# Mutating a nanobody against a Rhodocytophaga TolC family protein

The target was a TolC family protein from Rhodocytophaga, possibly just one domain of it.

Target sequence: MPPSLKSFINSCLFLCLFIVQACTSDVEETQVLEAAQAYARQNSDIAVNIQAESILEDYARVKVTPKNPGEADEALMYLKKVKGRWEGISLGTGFSPEDYEKLGIPEKIR

Starting nanobody, numbered sequentially like the target: QVQLVESGGGSVQAGGSLRLSCAASGYTFGIRAMGWFRQAPGKEREGVAALNSSGGPIYYADSVKGRFTVSLDNAKNTVYLQMNSLKPEDTALYYCAAGKRKGLVRLRASDMDYWGQGTQVTVSA

Folding the sequences together gives this model.
Amino acid sequence: MPPSLKSFINSCLFLCLFIVQACTSDVEETQVLEAAQAYARQNSDIAVNIQAESILEDYARVKVTPKNPGEADEALMYLKKVKGRWEGISLGTGFSPEDYEKLGIPEKIR
Amino acid sequence: QVQLVESGGGSVQAGGSLRLSCAASGYTFGIRAMGWFRQAPGKEREGVAALNSSGGPIYYADSVKGRFTVSLDNAKNTVYLQMNSLKPEDTALYYCAAGKRKGLVRLRASDMDYWGQGTQVTVSA
Repeated sequence: MPPSLKSFINSCLFLCLFIVQACTSDVEETQVLEAAQAYARQNSDIAVNIQAESILEDYARVKVTPKNPGEADEALMYLKKVKGRWEGISLGTGFSPEDYEKLGIPEKIR
Repeated sequence: QVQLVESGGGSVQAGGSLRLSCAASGYTFGIRAMGWFRQAPGKEREGVAALNSSGGPIYYADSVKGRFTVSLDNAKNTVYLQMNSLKPEDTALYYCAAGKRKGLVRLRASDMDYWGQGTQVTVSA
């Protein structure tokens, strides 16, 4: 196999891996937002907007804001990936160090 | 059907600490949230801090974040409010409340089903 063809094939493989990795990141964020919407629906009596802020390993943090300004305070929601599925674990306007420890939330995503 | 008994109120100088306790007794099946409200003279009752029994949603009013911590002992059906770095503005009658509904994105008195009689907290300059 000529060196130029081998280099081209390696570049294509690397590009394809990058594209696949970007697609899985978009899919994972979509899964986090879907789980966040479900959790908010179960744990909120108002309409909210949800914005992904951070995904770190098996944990995620999203921002939750009221669709109608002034109806509620802005809040954070934490989610955990359990057996391949994202689930909300807490929603709050503030978290103490004790709350973070009980929920097992890593410091880098706090 | 459900009785809420507060304790731990009192007088303290600014910068001090107090810990309020609220024990729930009676038919506590279906209680989903417990927390604290307060009412200062001439003001409306306001939500202070609350949490769901599932360990999920937690609420703190902006004025108490970083100073107050709410916690729940499910085995004792008791909610606590640890109040640190107290200010004269924290002076109020503090009420324990419990509700059958989850929804803690905002903490409204109208969402609570059971109330204690209140315990006075007075913070002097």

All structures and binding outcomes here were computed, and none was measured in an experiment.

## Trial 1: G56S

The first mutation added a small polar side chain at the nanobody's G56, in CDR2. The starting design had no reliable pose, so the glycine's contacts were unknown.

The variant was predicted to bind worse. It also lacked a reliable pose, leaving no contacts to explain the result. The starting design remained the incumbent, the best design so far.

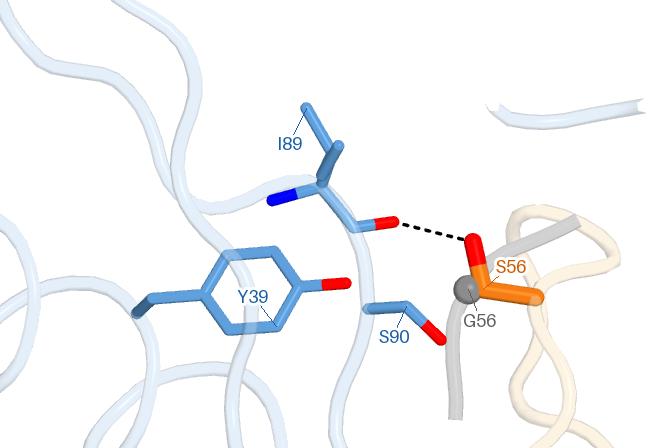
G56S near target Y39, I89 and S90, with old side chains gray, new ones orange and target residues blue. Throughout, dashed lines are the polar contacts of just the one model drawn; the text goes by what most predictions agree on, which may be fewer bonds.

## Trial 2: P57N

Asparagine replaced the neighboring CDR2 proline, whose contacts were likewise unknown.

The predicted effect was strongly positive, and this variant became the incumbent. A credible pose emerged, with N57 hydrogen bonding to target Y39 and N43 and resting against the latter. An amide both donates and accepts hydrogen bonds, which probably suited these polar partners; removing proline may also have freed the backbone.

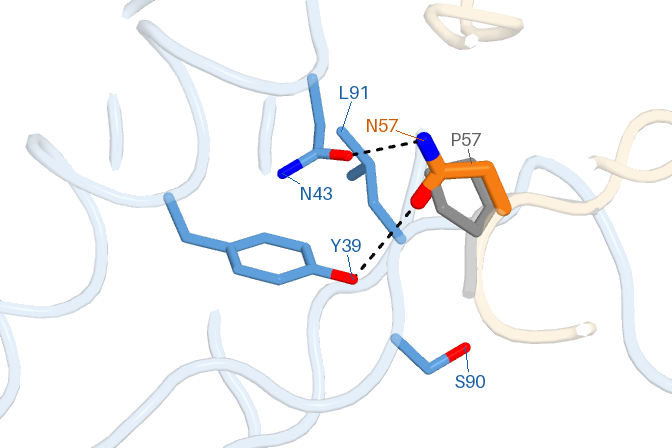
P57N with target Y39, N43, S90 and L91.

## Trial 3: G56V and G103T

G56 made backbone hydrogen bonds to target S90 and L91. The nanobody's G103, in CDR3, only grazed target N43 and S44.

Together the mutations were predicted to bind better, and both were kept. V56 retained the S90 bond and leaned on target L103, while T103 hydrogen bonded to target S44 and packed against S44 and I46. Nanobody N57 gained contact with target L91, and close approaches between aspartates on the two chains disappeared. Added packing and reduced repulsion could both have helped, but neither mutation was tested alone.

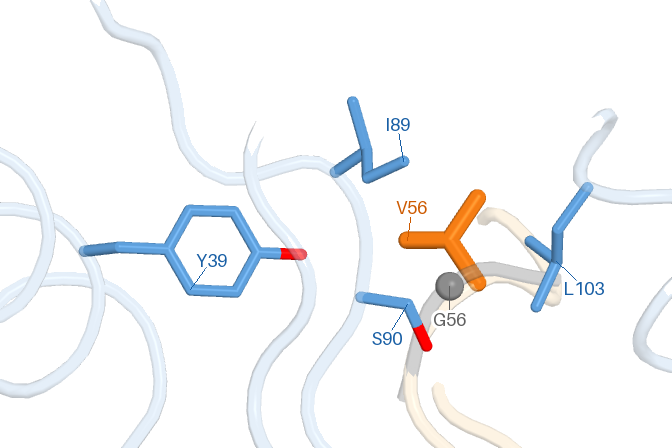
G56V with target Y39, I89, S90 and L103.

## Trial 4: V105Q

V105 in CDR3 lay against target A72 and L91 and shared a backbone hydrogen bond with target D73.

With glutamine there, predicted binding was essentially unchanged, so the incumbent stayed. Q105 kept the D73 and L91 contacts, left A72 and hydrogen bonded to target S44, apparently an even trade.

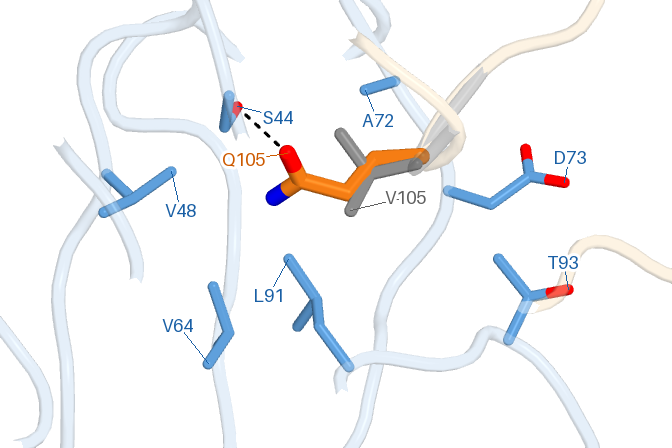
V105Q with target S44, A72, D73 and L91.

## Trial 5: Y59F

This mutation removed the hydroxyl of Y59, a CDR2 residue that hydrogen bonded to target D73 and rested on T93.

The predicted effect was negative, and tyrosine was retained. F59 packed along target L91, G92 and T93 but could not bond to D73, and CDR3 lost some packing. A nonpolar ring probably could not make up for those losses.

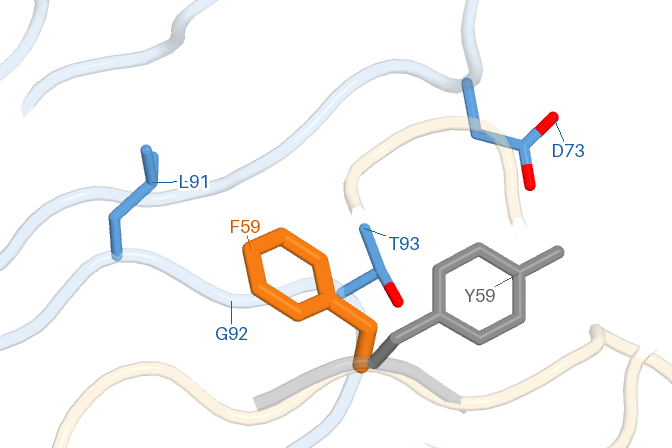
Y59F with target D73, L91, G92 and T93.

## Trial 6: V56I, N57D and L104F

V56 contacted target S90 and L103, and N57 bonded to target Y39, N43 and the L91 backbone. L104, in CDR3, only brushed target N43 and T93.

This combination was predicted to bind far worse and was dropped. F104 found broad packing on target A40, N43, I46, V48 and L91, but I56 lost target L103 and D57 lost N43. Nanobody K102 also gave up target R41 and Q42. Extra hydrophobic contact seemingly could not offset these changes, though no single mutation could be blamed.

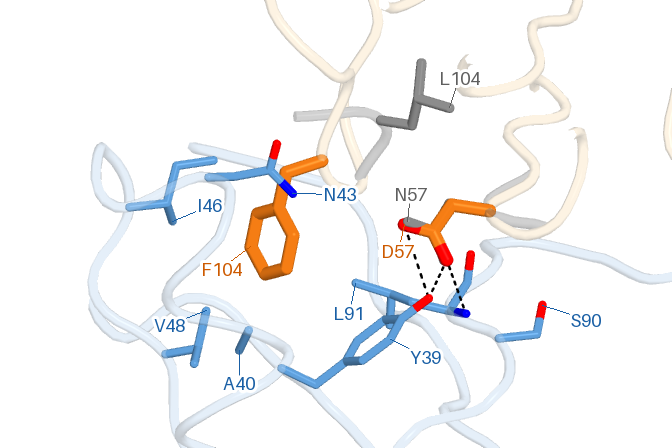
N57D and L104F with target Y39, N43, I46 and L91.

## Trial 7: V56N

Asparagine took the place of V56, which bonded through its backbone to target S90 and touched target L103.

The predicted effect was neutral, and the incumbent stood. N56 kept the S90 bond and exchanged the packing for hydrogen bonds to target Y39 and the I89 backbone. The site appeared to accept either chemistry.

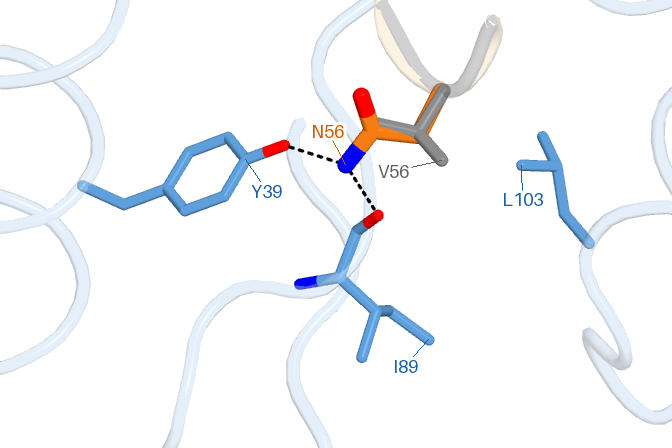
V56N with target Y39, I89 and L103.

## Trial 8: N57K and Y59V

N57 engaged target Y39, N43 and L91, while Y59 engaged target D73 and T93.

Predicted binding was far worse, so neither mutation was kept. Neither K57 nor V59 held a stable target contact, and other nanobody residues lost packing. Lysine was probably too long for the asparagine's site and valine too short to replace tyrosine, but their effects were not separated.

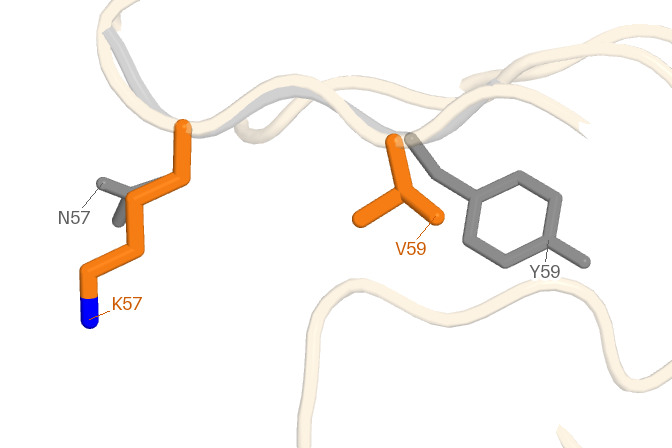
N57K and Y59V, with the old binder laid onto the new pose and no target residue close enough to draw.

## Trial 9: V56L, N57S and R101K

V56 touched target S90 and L103, and N57 linked target Y39, N43 and L91. R101, in CDR3, formed a salt bridge with target D45.

The variant was predicted to bind much worse and was discarded. L56 kept only the S90 backbone bond, S57 kept only the Y39 bond, and K101 scarcely reached D45. Even chemically similar replacements shed contacts here, which plausibly added up.

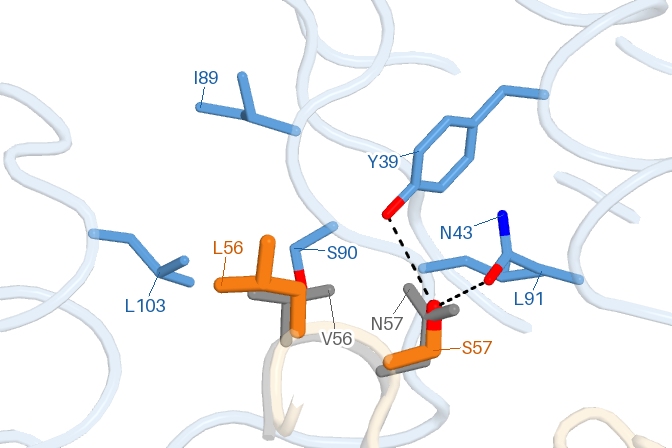
N57S and V56L with target Y39, N43, L91 and L103.

## Trial 10: V56N, I58F and V105Q

I58, in CDR2, paired its backbone with target L91 and T93 and packed against F95 and D99. V56 still contacted target S90 and L103, and V105 target A72, D73 and L91.

The predicted effect was positive, and all three mutations entered the incumbent. F58 kept the isoleucine's partners, N56 bonded to target Y39, I89 and S90, and Q105 reached target S44 and I46. Nanobody R101 lost its salt bridge, while K102 gained a bond to the target's Q42 backbone.

V56N and V105Q had each been neutral alone. An aromatic ring may therefore have fitted better against target F95, but I58F was never isolated, and the mutations could have acted together.

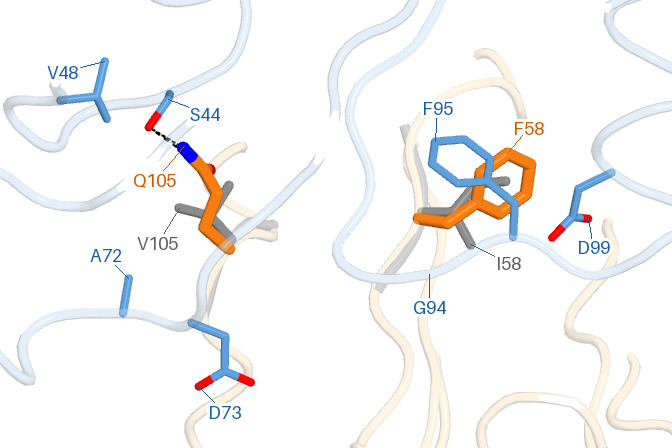
I58F and V105Q with target S44, D73, F95 and D99.

## Trial 11: R108I

R108, in CDR3, had no lasting contact with the target.

Isoleucine made no appreciable difference to predicted binding and was not adopted. It formed no lasting contact either, suggesting that this position lay outside the interface.

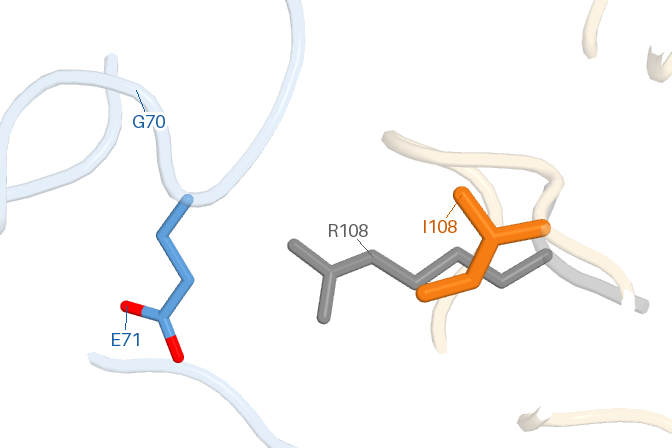
R108I with target G70 and E71.

## Trial 12: Y59L and L104F

In this incumbent Y59 rested on target T93 without its earlier D73 bond, and L104 only skimmed T93.

The pair was predicted to bind worse and was set aside. L59 still touched T93, while F104 merely grazed target N43 and L91. Nanobody K102 lost its bond to target Q42, and T103 lost target D45 and I46. A disturbed CDR3 was a plausible cause, and either mutation might have produced it.

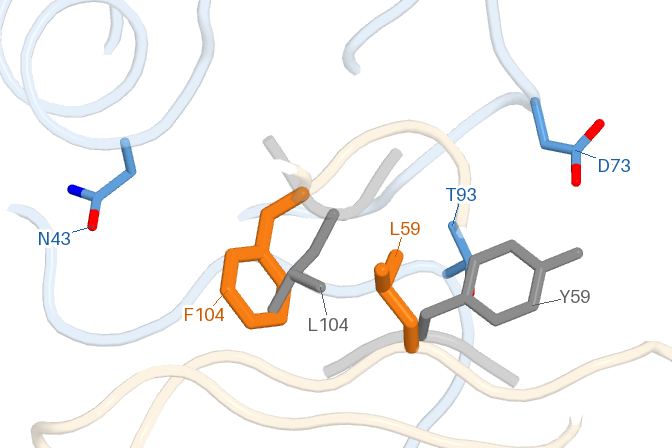
L104F and Y59L with target N43, D73 and T93.

## Trial 13: N57D and F58L

N57 bonded to target Y39, N43 and L91, and F58 contacted target L91, T93, F95 and D99.

The predicted effect was negative, leaving the incumbent in place. L58 kept the same partners, but D57 again lacked the N43 bond, perhaps because a carboxylate cannot donate hydrogen bonds. Nanobody N56 lost its bonds to target Y39 and I89, and K102 its salt bridge to target D45. The smaller side chain at 58 may also have contributed.

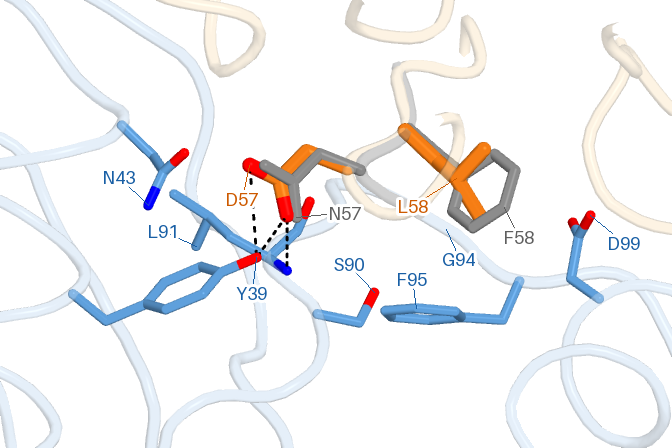
F58L and N57D with target Y39, N43, L91 and F95.

## Trial 14: R108H

Histidine replaced R108, which still had no stable partner on the target.

Predicted binding stayed about level, and arginine remained. H108 only brushed target E71, consistent with a peripheral position.

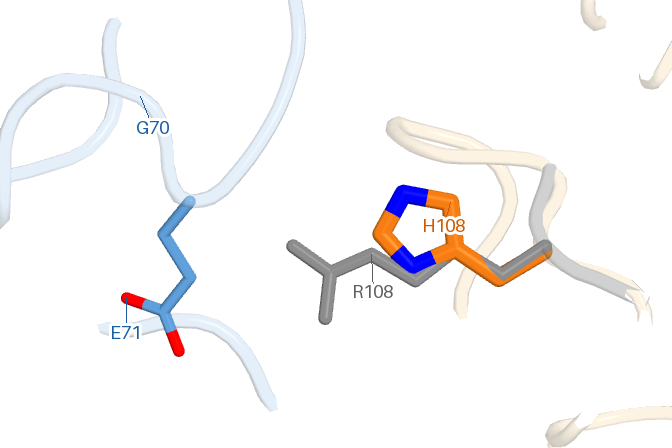
R108H with target G70 and E71.

## Trial 15: G55A and R106K

G55, in CDR2, made no persistent target contact. R106, in CDR3, formed a salt bridge with target E71 and lay against A72.

The variant was predicted to bind about as well as the incumbent, which was retained. A55 found no partner, while K106 stayed on A72 and bridged to target D73 instead. Either positive side chain seemed able to serve this acidic loop.

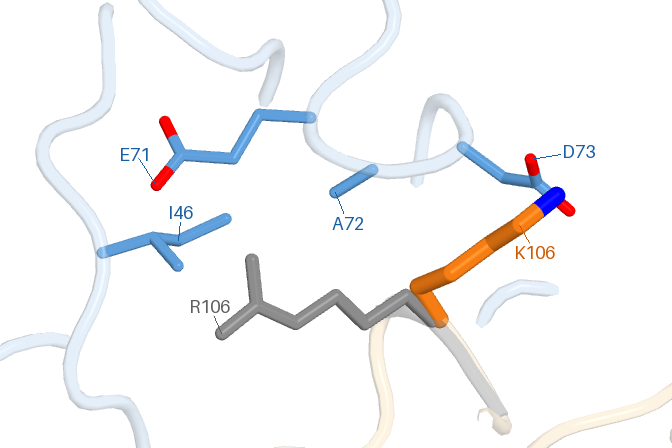
R106K with target I46, E71, A72 and D73.

## Trial 16: G55S and F58G

G55 had no regular partner, whereas F58 bonded to the backbone of target L91 and T93 and packed on F95 and D99.

The predicted effect was strongly negative, and both mutations were dropped. No reliable pose remained. Glycine probably removed packing and loosened the backbone pairing, although G55S could not be ruled out.

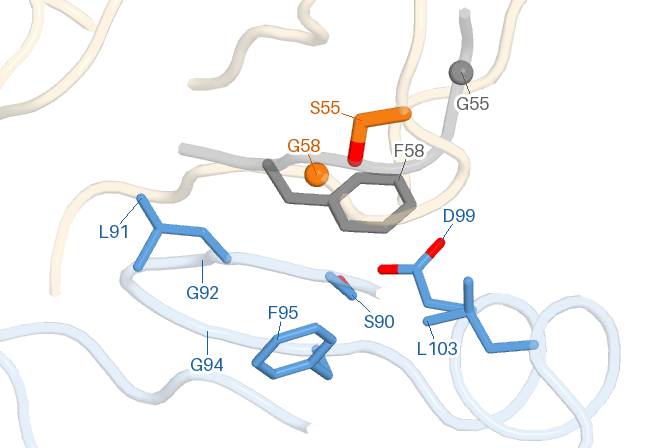
F58G and G55S laid onto the earlier design's pose, with target L91, F95 and D99.

## Trial 17: F58D, T103H and R106D

F58 sat against target F95 and D99, T103 against target D45 and I46, and R106 against target E71 and A72.

This design was predicted to bind far worse and was not kept. It had no dependable pose, so any explanation was tentative. The new aspartates may have been repelled by target D99 and E71, and histidine may have crowded the threonine's site.

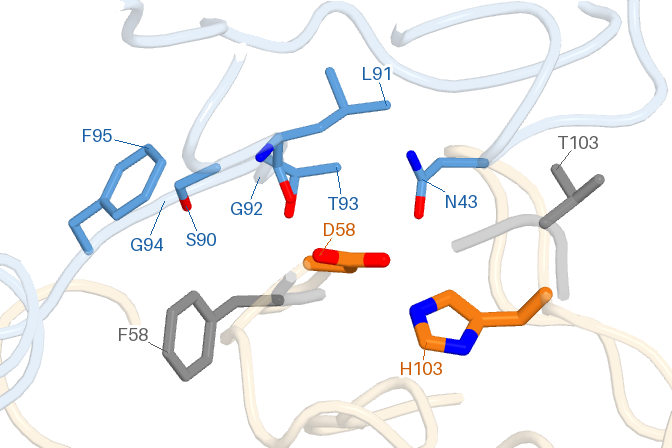
F58D and T103H laid onto the earlier design's pose, with target N43, L91, T93 and F95.

## Trial 18: N57S

Serine alone replaced N57, which bonded to target Y39, N43 and the L91 backbone.

The predicted effect was negative, so asparagine stayed. S57 held only L91, while nanobody N56 lost target Y39 and K102 lost its salt bridge. Serine was probably too short to span the site. Like aspartate and lysine, it failed to bond to target N43.

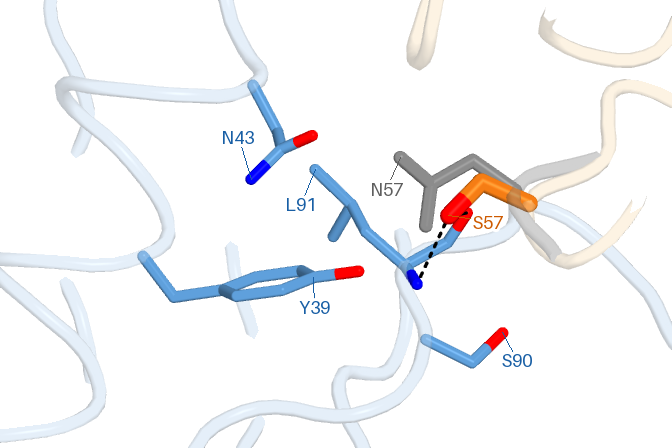
N57S with target Y39, N43, S90 and L91.

## Trial 19: Q105L

Q105 hydrogen bonded to target S44, touched I46 and paired its backbone with D73.

Leucine left predicted binding much the same and was not adopted. L105 traded S44 and I46 for target L91 but kept the D73 bond. That bond, shared by valine, glutamine and leucine, may have mattered more than the side chain.

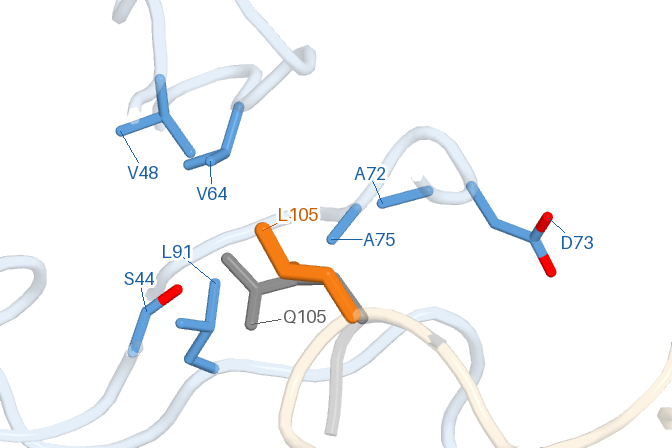
Q105L with target S44, A72, D73 and L91.

## The resulting design

The best design came from trial 10 and differed from the start by G56N, P57N, I58F, G103T and V105Q. It had a confidently modelled interface and was predicted to bind far better than the starting nanobody.

Its sequence: QVQLVESGGGSVQAGGSLRLSCAASGYTFGIRAMGWFRQAPGKEREGVAALNSSGNNFYYADSVKGRFTVSLDNAKNTVYLQMNSLKPEDTALYYCAAGKRKTLQRLRASDMDYWGQGTQVTVSA

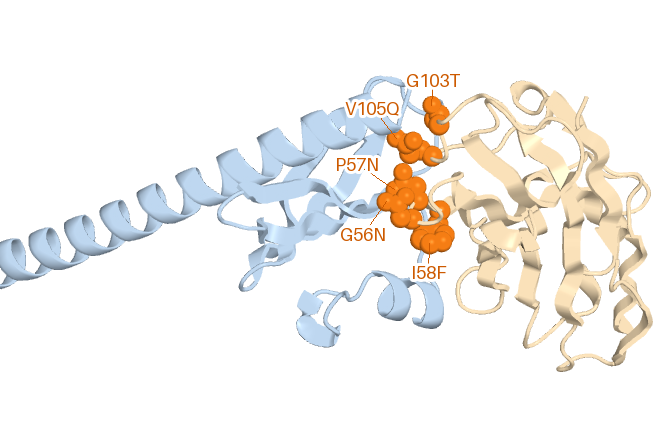
The final complex, with the target pale blue, the binder pale orange and side chains that differ from the start as orange spheres.

## What the predictions favored against this target

The predictions favored a CDR2 lying along target residues 89 to 95. The clearest preference was asparagine at nanobody position 57, linking target Y39, N43 and L91. Position 58 suited a bulky hydrophobic residue against target F95, and 59 did best as tyrosine. Position 56 accepted valine or asparagine. Framework residues Y60, K65 and T69 extended the modelled interface across target T93 to D99, though they were never varied.

In CDR3, the favored design placed K102 by target D45, threonine at 103 against target I46, and a positive side chain at 106 near target E71 and D73. Positions 105 and 108 tolerated varied chemistry.

The predictions argued against replacing N57 or removing the hydroxyl of Y59. Less directly, since these came in combinations, they disfavored shrinking F58, putting phenylalanine at 104 and introducing acidic residues opposite the target's own.